Biochemist: The target is a DUF4252 domain-containing protein from Fulvivirga, with this sequence: MRTLIIAICLFICYQGYTQSETTKKYSKRYEGAFTLFFYNNTLKMLNQENNAEFEALIRDIDKMKFMRINKKENKISDSDYKVMEADYLKEKFEEMMTMRHEGMNVKVLIQEDDGITTGLVLLMNDPESLSILDIKGAVPLNQLANLISKVQNIN

The starting minibinder is: QFEFEFKGLSPSSRRRLTKLVLVLLAIAELATMAEGMMKKMKALMKKNKGDDDDEELEEQMKQMQQQMQQSAKQMISEVQQMLKAA

Predicted complex (target, then binder):
Amino acid sequence: MRTLIIAICLFICYQGYTQSETTKKYSKRYEGAFTLFFYNNTLKMLNQENNAEFEALIRDIDKMKFMRINKKENKISDSDYKVMEADYLKEKFEEMMTMRHEGMNVKVLIQEDDGITTGLVLLMNDPESLSILDIKGAVPLNQLANLISKVQNIN
Amino acid sequence: QFEFEFKGLSPSSRRRLTKLVLVLLAIAELATMAEGMMKKMKALMKKNKGDDDDEELEEQMKQMQQQMQQSAKQMISEVQQMLKAA
Repeated sequence: MRTLIIAICLFICYQGYTQSETTKKYSKRYEGAFTLFFYNNTLKMLNQENNAEFEALIRDIDKMKFMRINKKENKISDSDYKVMEADYLKEKFEEMMTMRHEGMNVKVLIQEDDGITTGLVLLMNDPESLSILDIKGAVPLNQLANLISKVQNIN
Repeated sequence: QFEFEFKGLSPSSRRRLTKLVLVLLAIAELATMAEGMMKKMKALMKKNKGDDDDEELEEQMKQMQQQMQQSAKQMISEVQQMLKAA
């Protein structure tokens, strides 16, 4: 009984509750920030029209954590966004894509280990909030990372 | 109005990453709407400190839940149409 409980705890820790150490850091720093978890069953329920491409994009996502940090309440400056990205880069994330839409800036960061995607993070910066979407990336990101890795090798 | 910038990706990889990011941003927007709904529910609970308005509170919560469901369906449908066009 005790050995099974220890094995279960190690398995849970291996799965990664907050997904990345940088996300854990900011979750602890901003404990009052709105947080929401999405699991694969939750994502599948969003596909009410059974769109095949939507299903293919979410099928391999295991879970994700959404966190929204209010800038006014937490006195977040423009440089805090840059510092947050730098912290992810120290954890071996790489910026693969940026997006801008109507005053919102999004940076898409991908972490790889031996050609396998181990993490996907969206940093979302708008005038009111700084948000993190941290996605558990072992299986669903492998297909995307393989495509990205092939392009980078060709360089 | 979406502006994308990529680092060293093939055209097919860019399209697939773009589609994934659009879905993820829609999901992030749903989470933001959920935060807004929770704040409204807290405000309703403050106004309804007595027990004489339990039926009105339940009706308002049902209306907000229905509105959230409709907004979520519309947002996901729009993303699915964008996926067809991309």

Structural biologist: All structures and binding changes here are computed, and none has been confirmed by measurement.

Biochemist: The first candidate combines E5->S, I27->E and A28->N. The binder's E5 pairs backbones with target T98, I27 rests on target F38, L43 and M64, and A28 on target F66 and M124. Are these swaps worth keeping?

Structural biologist: No, predicted binding falls sharply, and the starting design remains the reference. No reliable pose emerges. Putting polar groups against a hydrophobic surface is a likely cause, though the swaps aren't tested separately.

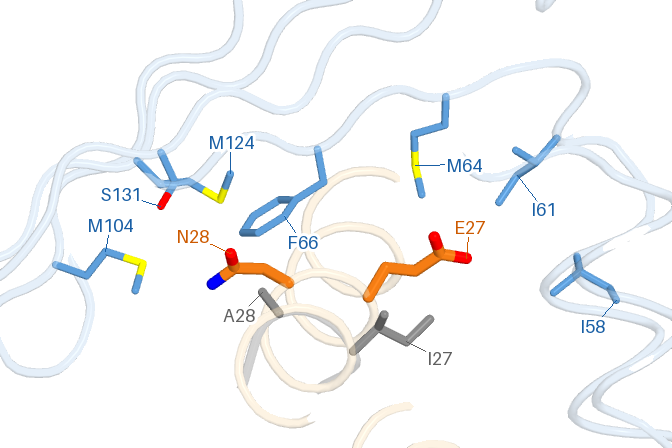
I27->E and A28->N near target M64, F66 and M124, with old side chains gray, new ones orange and target residues blue. Dashes in these pictures mark polar contacts in a single prediction; a bond that most other predictions lack is treated as absent in the text.

Biochemist: The binder's F2 lies in a loop against target M99 and H101. Should F2->Y keep, gain or lose binding?

Structural biologist: It is expected to keep it, and the reference stays. Tyrosine meets the same residues, so its hydroxyl apparently adds little.

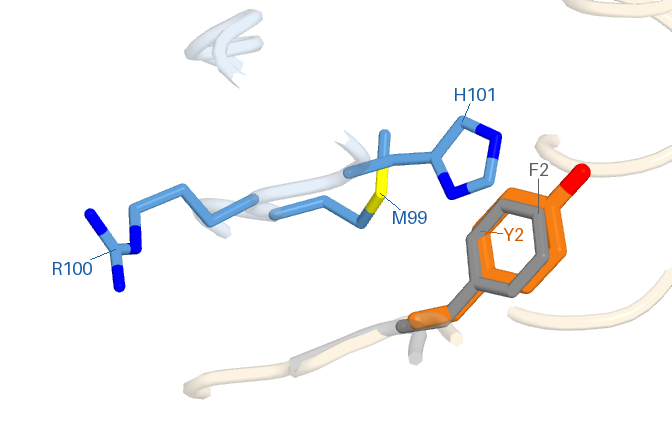
F2->Y beside target M99, R100 and H101.

Biochemist: E5, in the binder's strand, has that backbone hydrogen bond to target T98. Which way does E5->K move binding?

Structural biologist: Neither way in the prediction, so E5 stays. The bond survives, although binder K7 slips off target E95. Reversing the charge probably matters little because this position binds through its main chain.

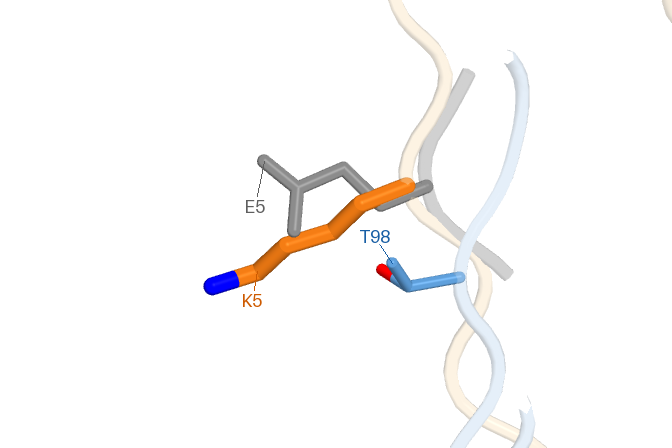
E5->K beside target T98.

Biochemist: In the binder's first helix, S13 grazes target L147 and I148, K19 forms a salt bridge with target E53, and A28 sits on target F66 and M124. If I introduce S13->G, K19->H and A28->P, does binding go down?

Structural biologist: Yes, it is predicted to drop, so we discard them. G13 has no stable partner, and H19 gives up the bridge, only brushing target Q152. P28 keeps its neighbors, but binder L25 loses target V106, L122 and M124. Proline and glycine both tend to destabilize helices, which could contribute alongside the lost bridge.

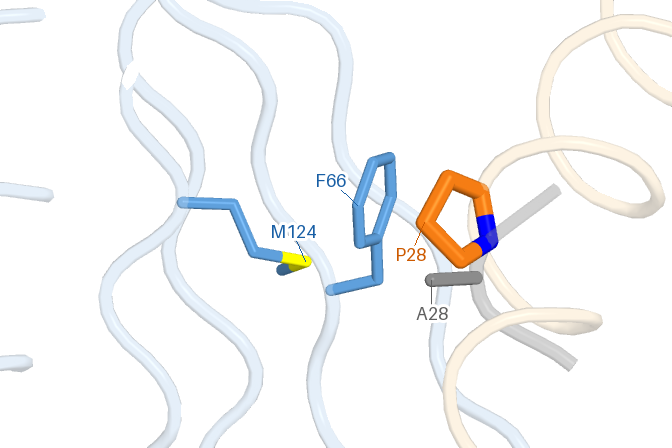
A28->P beside target F66 and M124.

Biochemist: Q80, in the binder's second helix, hydrogen-bonds to target N47 and leans on N51 and F54. Would Q80->M be worth adopting?

Structural biologist: Yes, modelled binding improves, and this becomes the reference. Methionine gives up the hydrogen bond but lies against target N51, E53 and F54. Binder Q69 and K73 also reach target Q48 and E49, while some packing elsewhere is lost. A flexible nonpolar side chain plausibly suits the F54 ring better than an amide does.

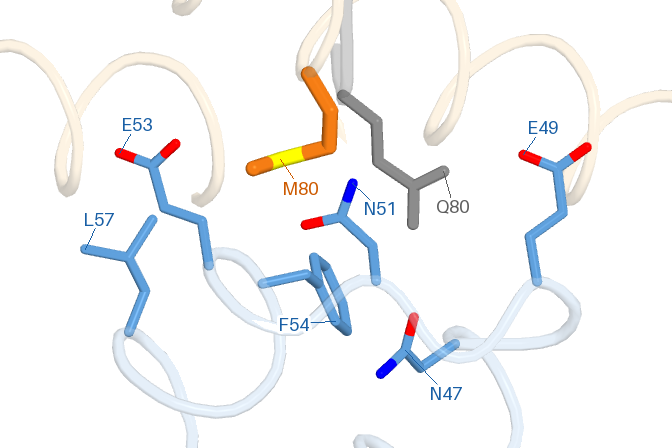
Q80->M among target N47, N51, E53 and F54.

Biochemist: Next come S12->D, L24->S and L83->V. The binder's S12 has no lasting target contact, L24 nestles among target M64, L122, L133 and I135, and L83 now only skims target L57. Is binding kept, gained or lost?

Structural biologist: A gain is predicted, and all three enter the reference. D12 still has no partner, S24 hardly reaches the hydrophobic pocket, and V83 meets target E53. Binder L17 and L20 pick up target I110 and L120, so the helix may settle differently. The contacts don't reveal which swap helps.

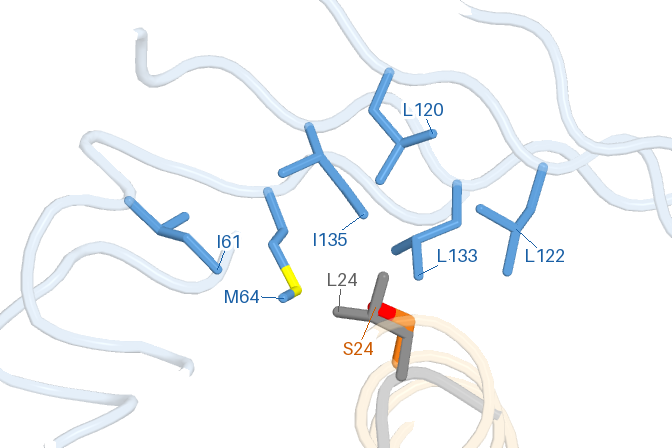
L24->S facing target M64, L122, L133 and I135.

Biochemist: Q65, in the binder's second helix, makes no consistent contact. What direction does binding take with Q65->M?

Structural biologist: There is no computed shift, so Q65 remains. M65 finds target I5, and binder M38 finds target I12, but these contacts near the target's N-terminus seem to count for little.

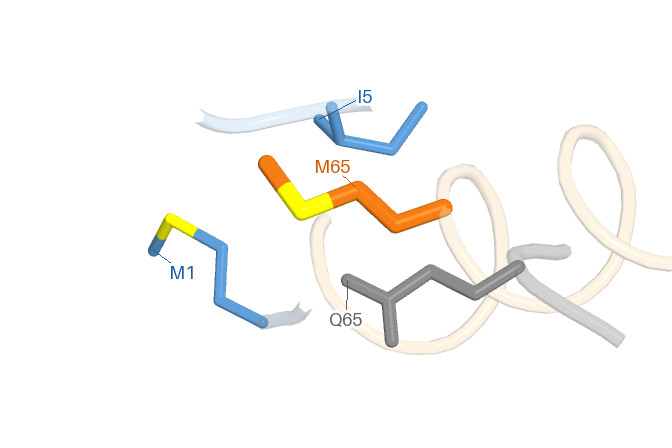
Q65->M near target M1 and I5.

Biochemist: The binder's Q69 has a hydrogen bond to target Q48 involving the backbone. Does Q69->A lower binding?

Structural biologist: No, it holds steady in the model, and we keep the reference. Alanine scarcely reaches Q48, which suggests that bond is dispensable.

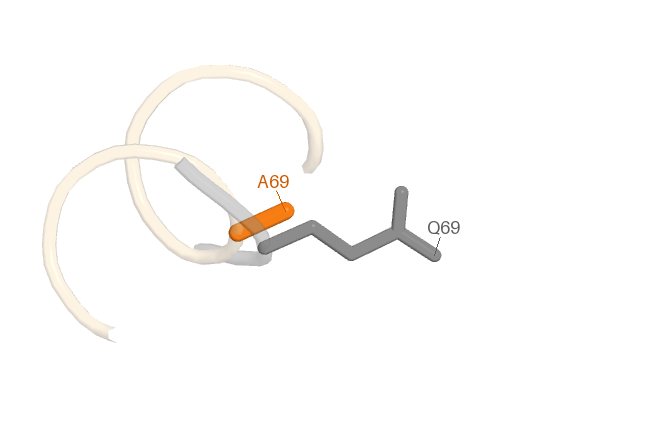
Q69->A, with no target residue close enough to draw.

Biochemist: Consider L25->V, K62->E and M68->F. The binder's L25 reaches target M99, V106, L122 and M124, while K62 and M68, in the second helix, have no regular partners. Are they worth taking?

Structural biologist: Not especially; predicted binding barely changes, and we leave them out. The shorter V25 retains only M99, and E62 and F68 don't engage the target. The contacts don't explain why losing that packing costs so little.

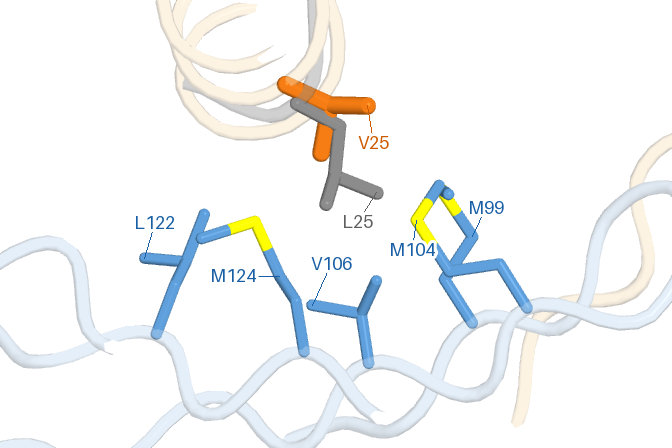
L25->V near target M99, V106, L122 and M124.

Biochemist: R16, in the binder's first helix, rests on target L144. What is expected of R16->Y?

Structural biologist: It likely keeps the same binding, so arginine stays. The ring lies on target L57, V139 and P140 instead, perhaps trading one patch for another of similar value.

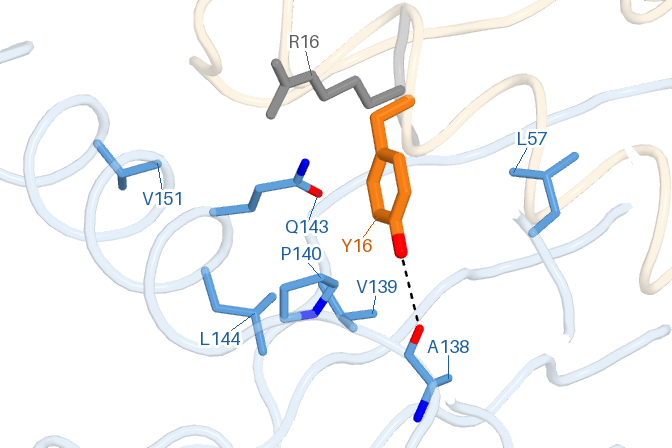
R16->Y among target L57, V139, P140 and L144.

Biochemist: Now Q1->D, F6->I and S13->R. The binder's Q1 has a backbone hydrogen bond to target H101, F6 covers target M97, and S13 lightly touches target L144 and L147. Which way does binding go?

Structural biologist: Downward, by prediction, and the reference stands. R13 forms a salt bridge with target E112, but D1 loses its contact and I6 just brushes target M96. The backbone bonds from binder E3, E5 and K7 to target R100, T98 and M96 all disappear. That unpaired strand probably explains the loss, whichever swap triggers it.

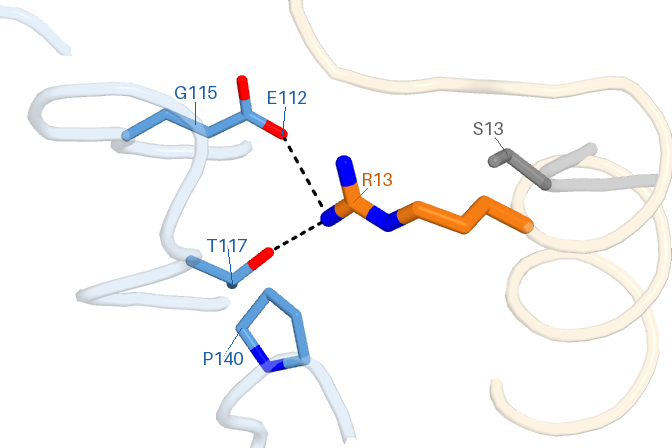
S13->R near target E112, with the old binder laid onto the new pose.

Biochemist: The binder's F2 still sits on target M99 and H101, while its D12 and L57 have no steady partners. With F2->Y, D12->E and L57->V together, does binding fall?

Structural biologist: No, computed binding stays level, and none is carried forward. Y2 again keeps its neighbors, E12 and V57 stay clear of the target, and binder Q65 picks up target T3. These conservative swaps seem to leave the interface largely intact.

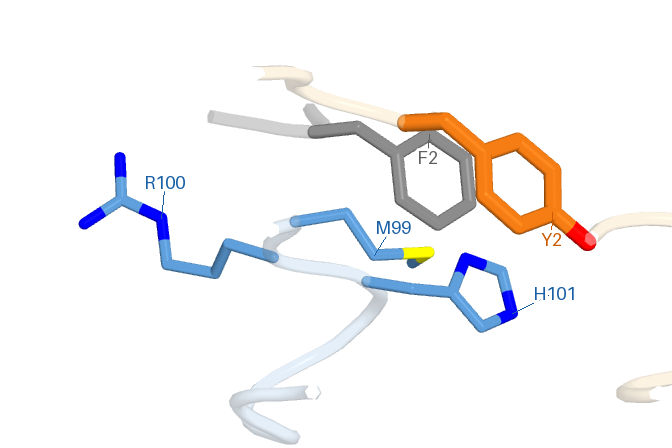
F2->Y alongside target M99, R100 and H101.

Biochemist: The binder's M68 has no stable contact. Would M68->F alone be worth keeping?

Structural biologist: Not particularly; the predicted binding is much the same, so methionine stays. The ring finds no partner either, suggesting this position lies outside the interface.

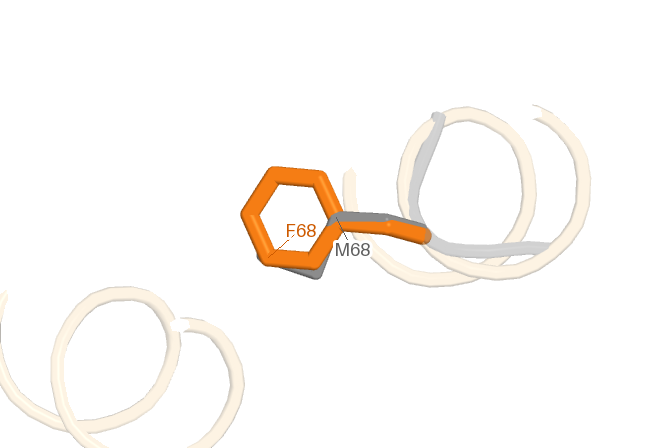
M68->F, with no target residue near enough to show.

Biochemist: The binder's S24 only grazes target M64, L122, L133 and I135. Does reverting it, S24->L, keep, gain or lose binding?

Structural biologist: It should keep it, according to the model, and serine stays. Leucine refills the pocket, and binder R16 and I27 gain target Q143 and L46, but binder L17 and L20 lose target I110 and L120. The two arrangements may balance out. This also suggests the earlier gain owed little to serine itself.

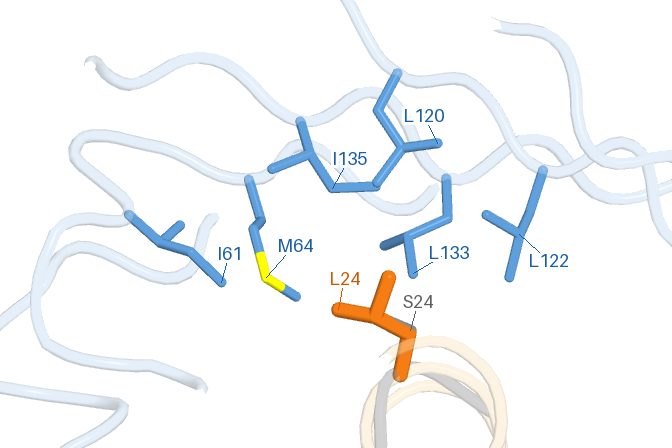
S24->L facing target M64, L122, L133 and I135.

Biochemist: E35, in the binder's first helix, lies on target F34 and forms a salt bridge with target R68. What direction for E35->V?

Structural biologist: Steeply downward in the prediction, so glutamate stays. Valine touches target F34 and L36 but cannot pair with R68. Binder A28, A31 and M38 also lose target M124, F66 and F34, respectively. The charge pair probably anchors this stretch, and valine's poor fit in helices may add to the cost.

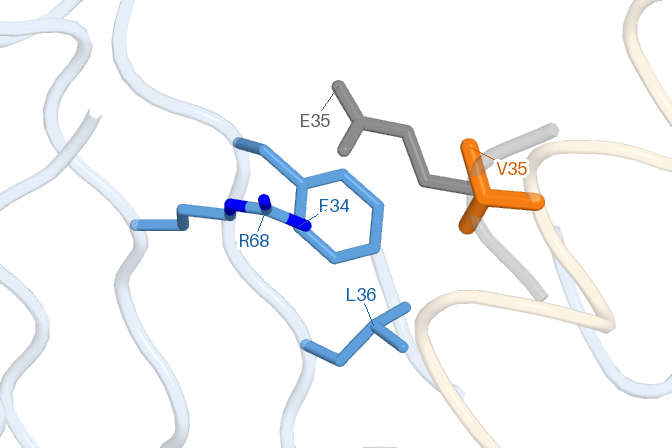
E35->V beside target F34, L36 and R68.

Biochemist: The binder's F2 lies on target M99 and H101, its loop residue S10 skims target L147, and I27 contacts target F38, L43 and M64. If I make F2->N, S10->P and I27->T, does binding drop?

Structural biologist: Yes, the predicted drop is large, and we reject them. N2 keeps its neighbors and hydrogen-bonds to H101, but binder Q1 loses its own bond there. P10 has no lasting contact, and T27 loses L43. A smaller, more polar residue at 27 may suit that hydrophobic patch poorly, though the other swaps could share responsibility.

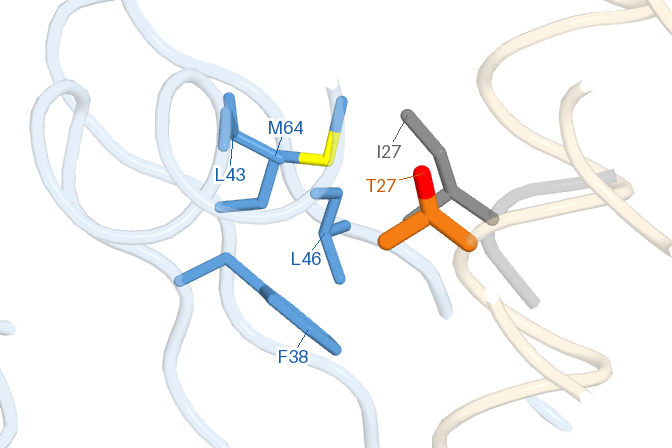
I27->T near target F38, L43, L46 and M64.

Biochemist: Which design is best overall?

Structural biologist: The one carrying S12->D, L24->S, Q80->M and L83->V. It has a confidently modelled interface and is predicted to bind better than the start. Its sequence is: QFEFEFKGLSPDSRRRLTKLVLVSLAIAELATMAEGMMKKMKALMKKNKGDDDDEELEEQMKQMQQQMQQSAKQMISEVMQMVKAA

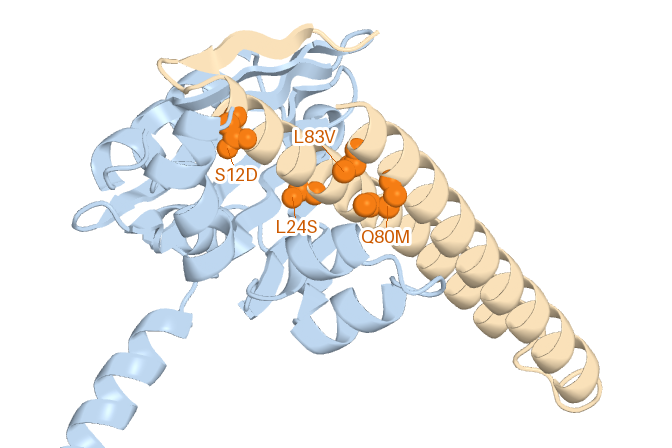
The whole final complex, with the target pale blue, the binder pale orange and side chains that differ from the start as orange spheres.

Biochemist: So what does this target want from a binder?

Structural biologist: The predictions favor a strand whose positions 3, 5 and 7 pair backbones with target R100, T98 and M96. Nearby binder aromatics cover target M97 and M99, with phenylalanine or tyrosine serving at 2.

They also favor a helix laying nonpolar side chains on the target's hydrophobic face: L17, L20, V21 and I27, with small alanines at 28 and 31. Positions 24 and 25 appear to tolerate smaller residues. The clearest single-swap evidence supports glutamate at binder 35, opposite target R68, and methionine at binder 80, against target F54.

Avoid removing that glutamate or unpairing the strand. Polar residues at 27 or 28, and proline at 28, also look risky, though that evidence comes only from combined swaps. Extra hydrophobic bulk at 65 or 68 brings no predicted benefit.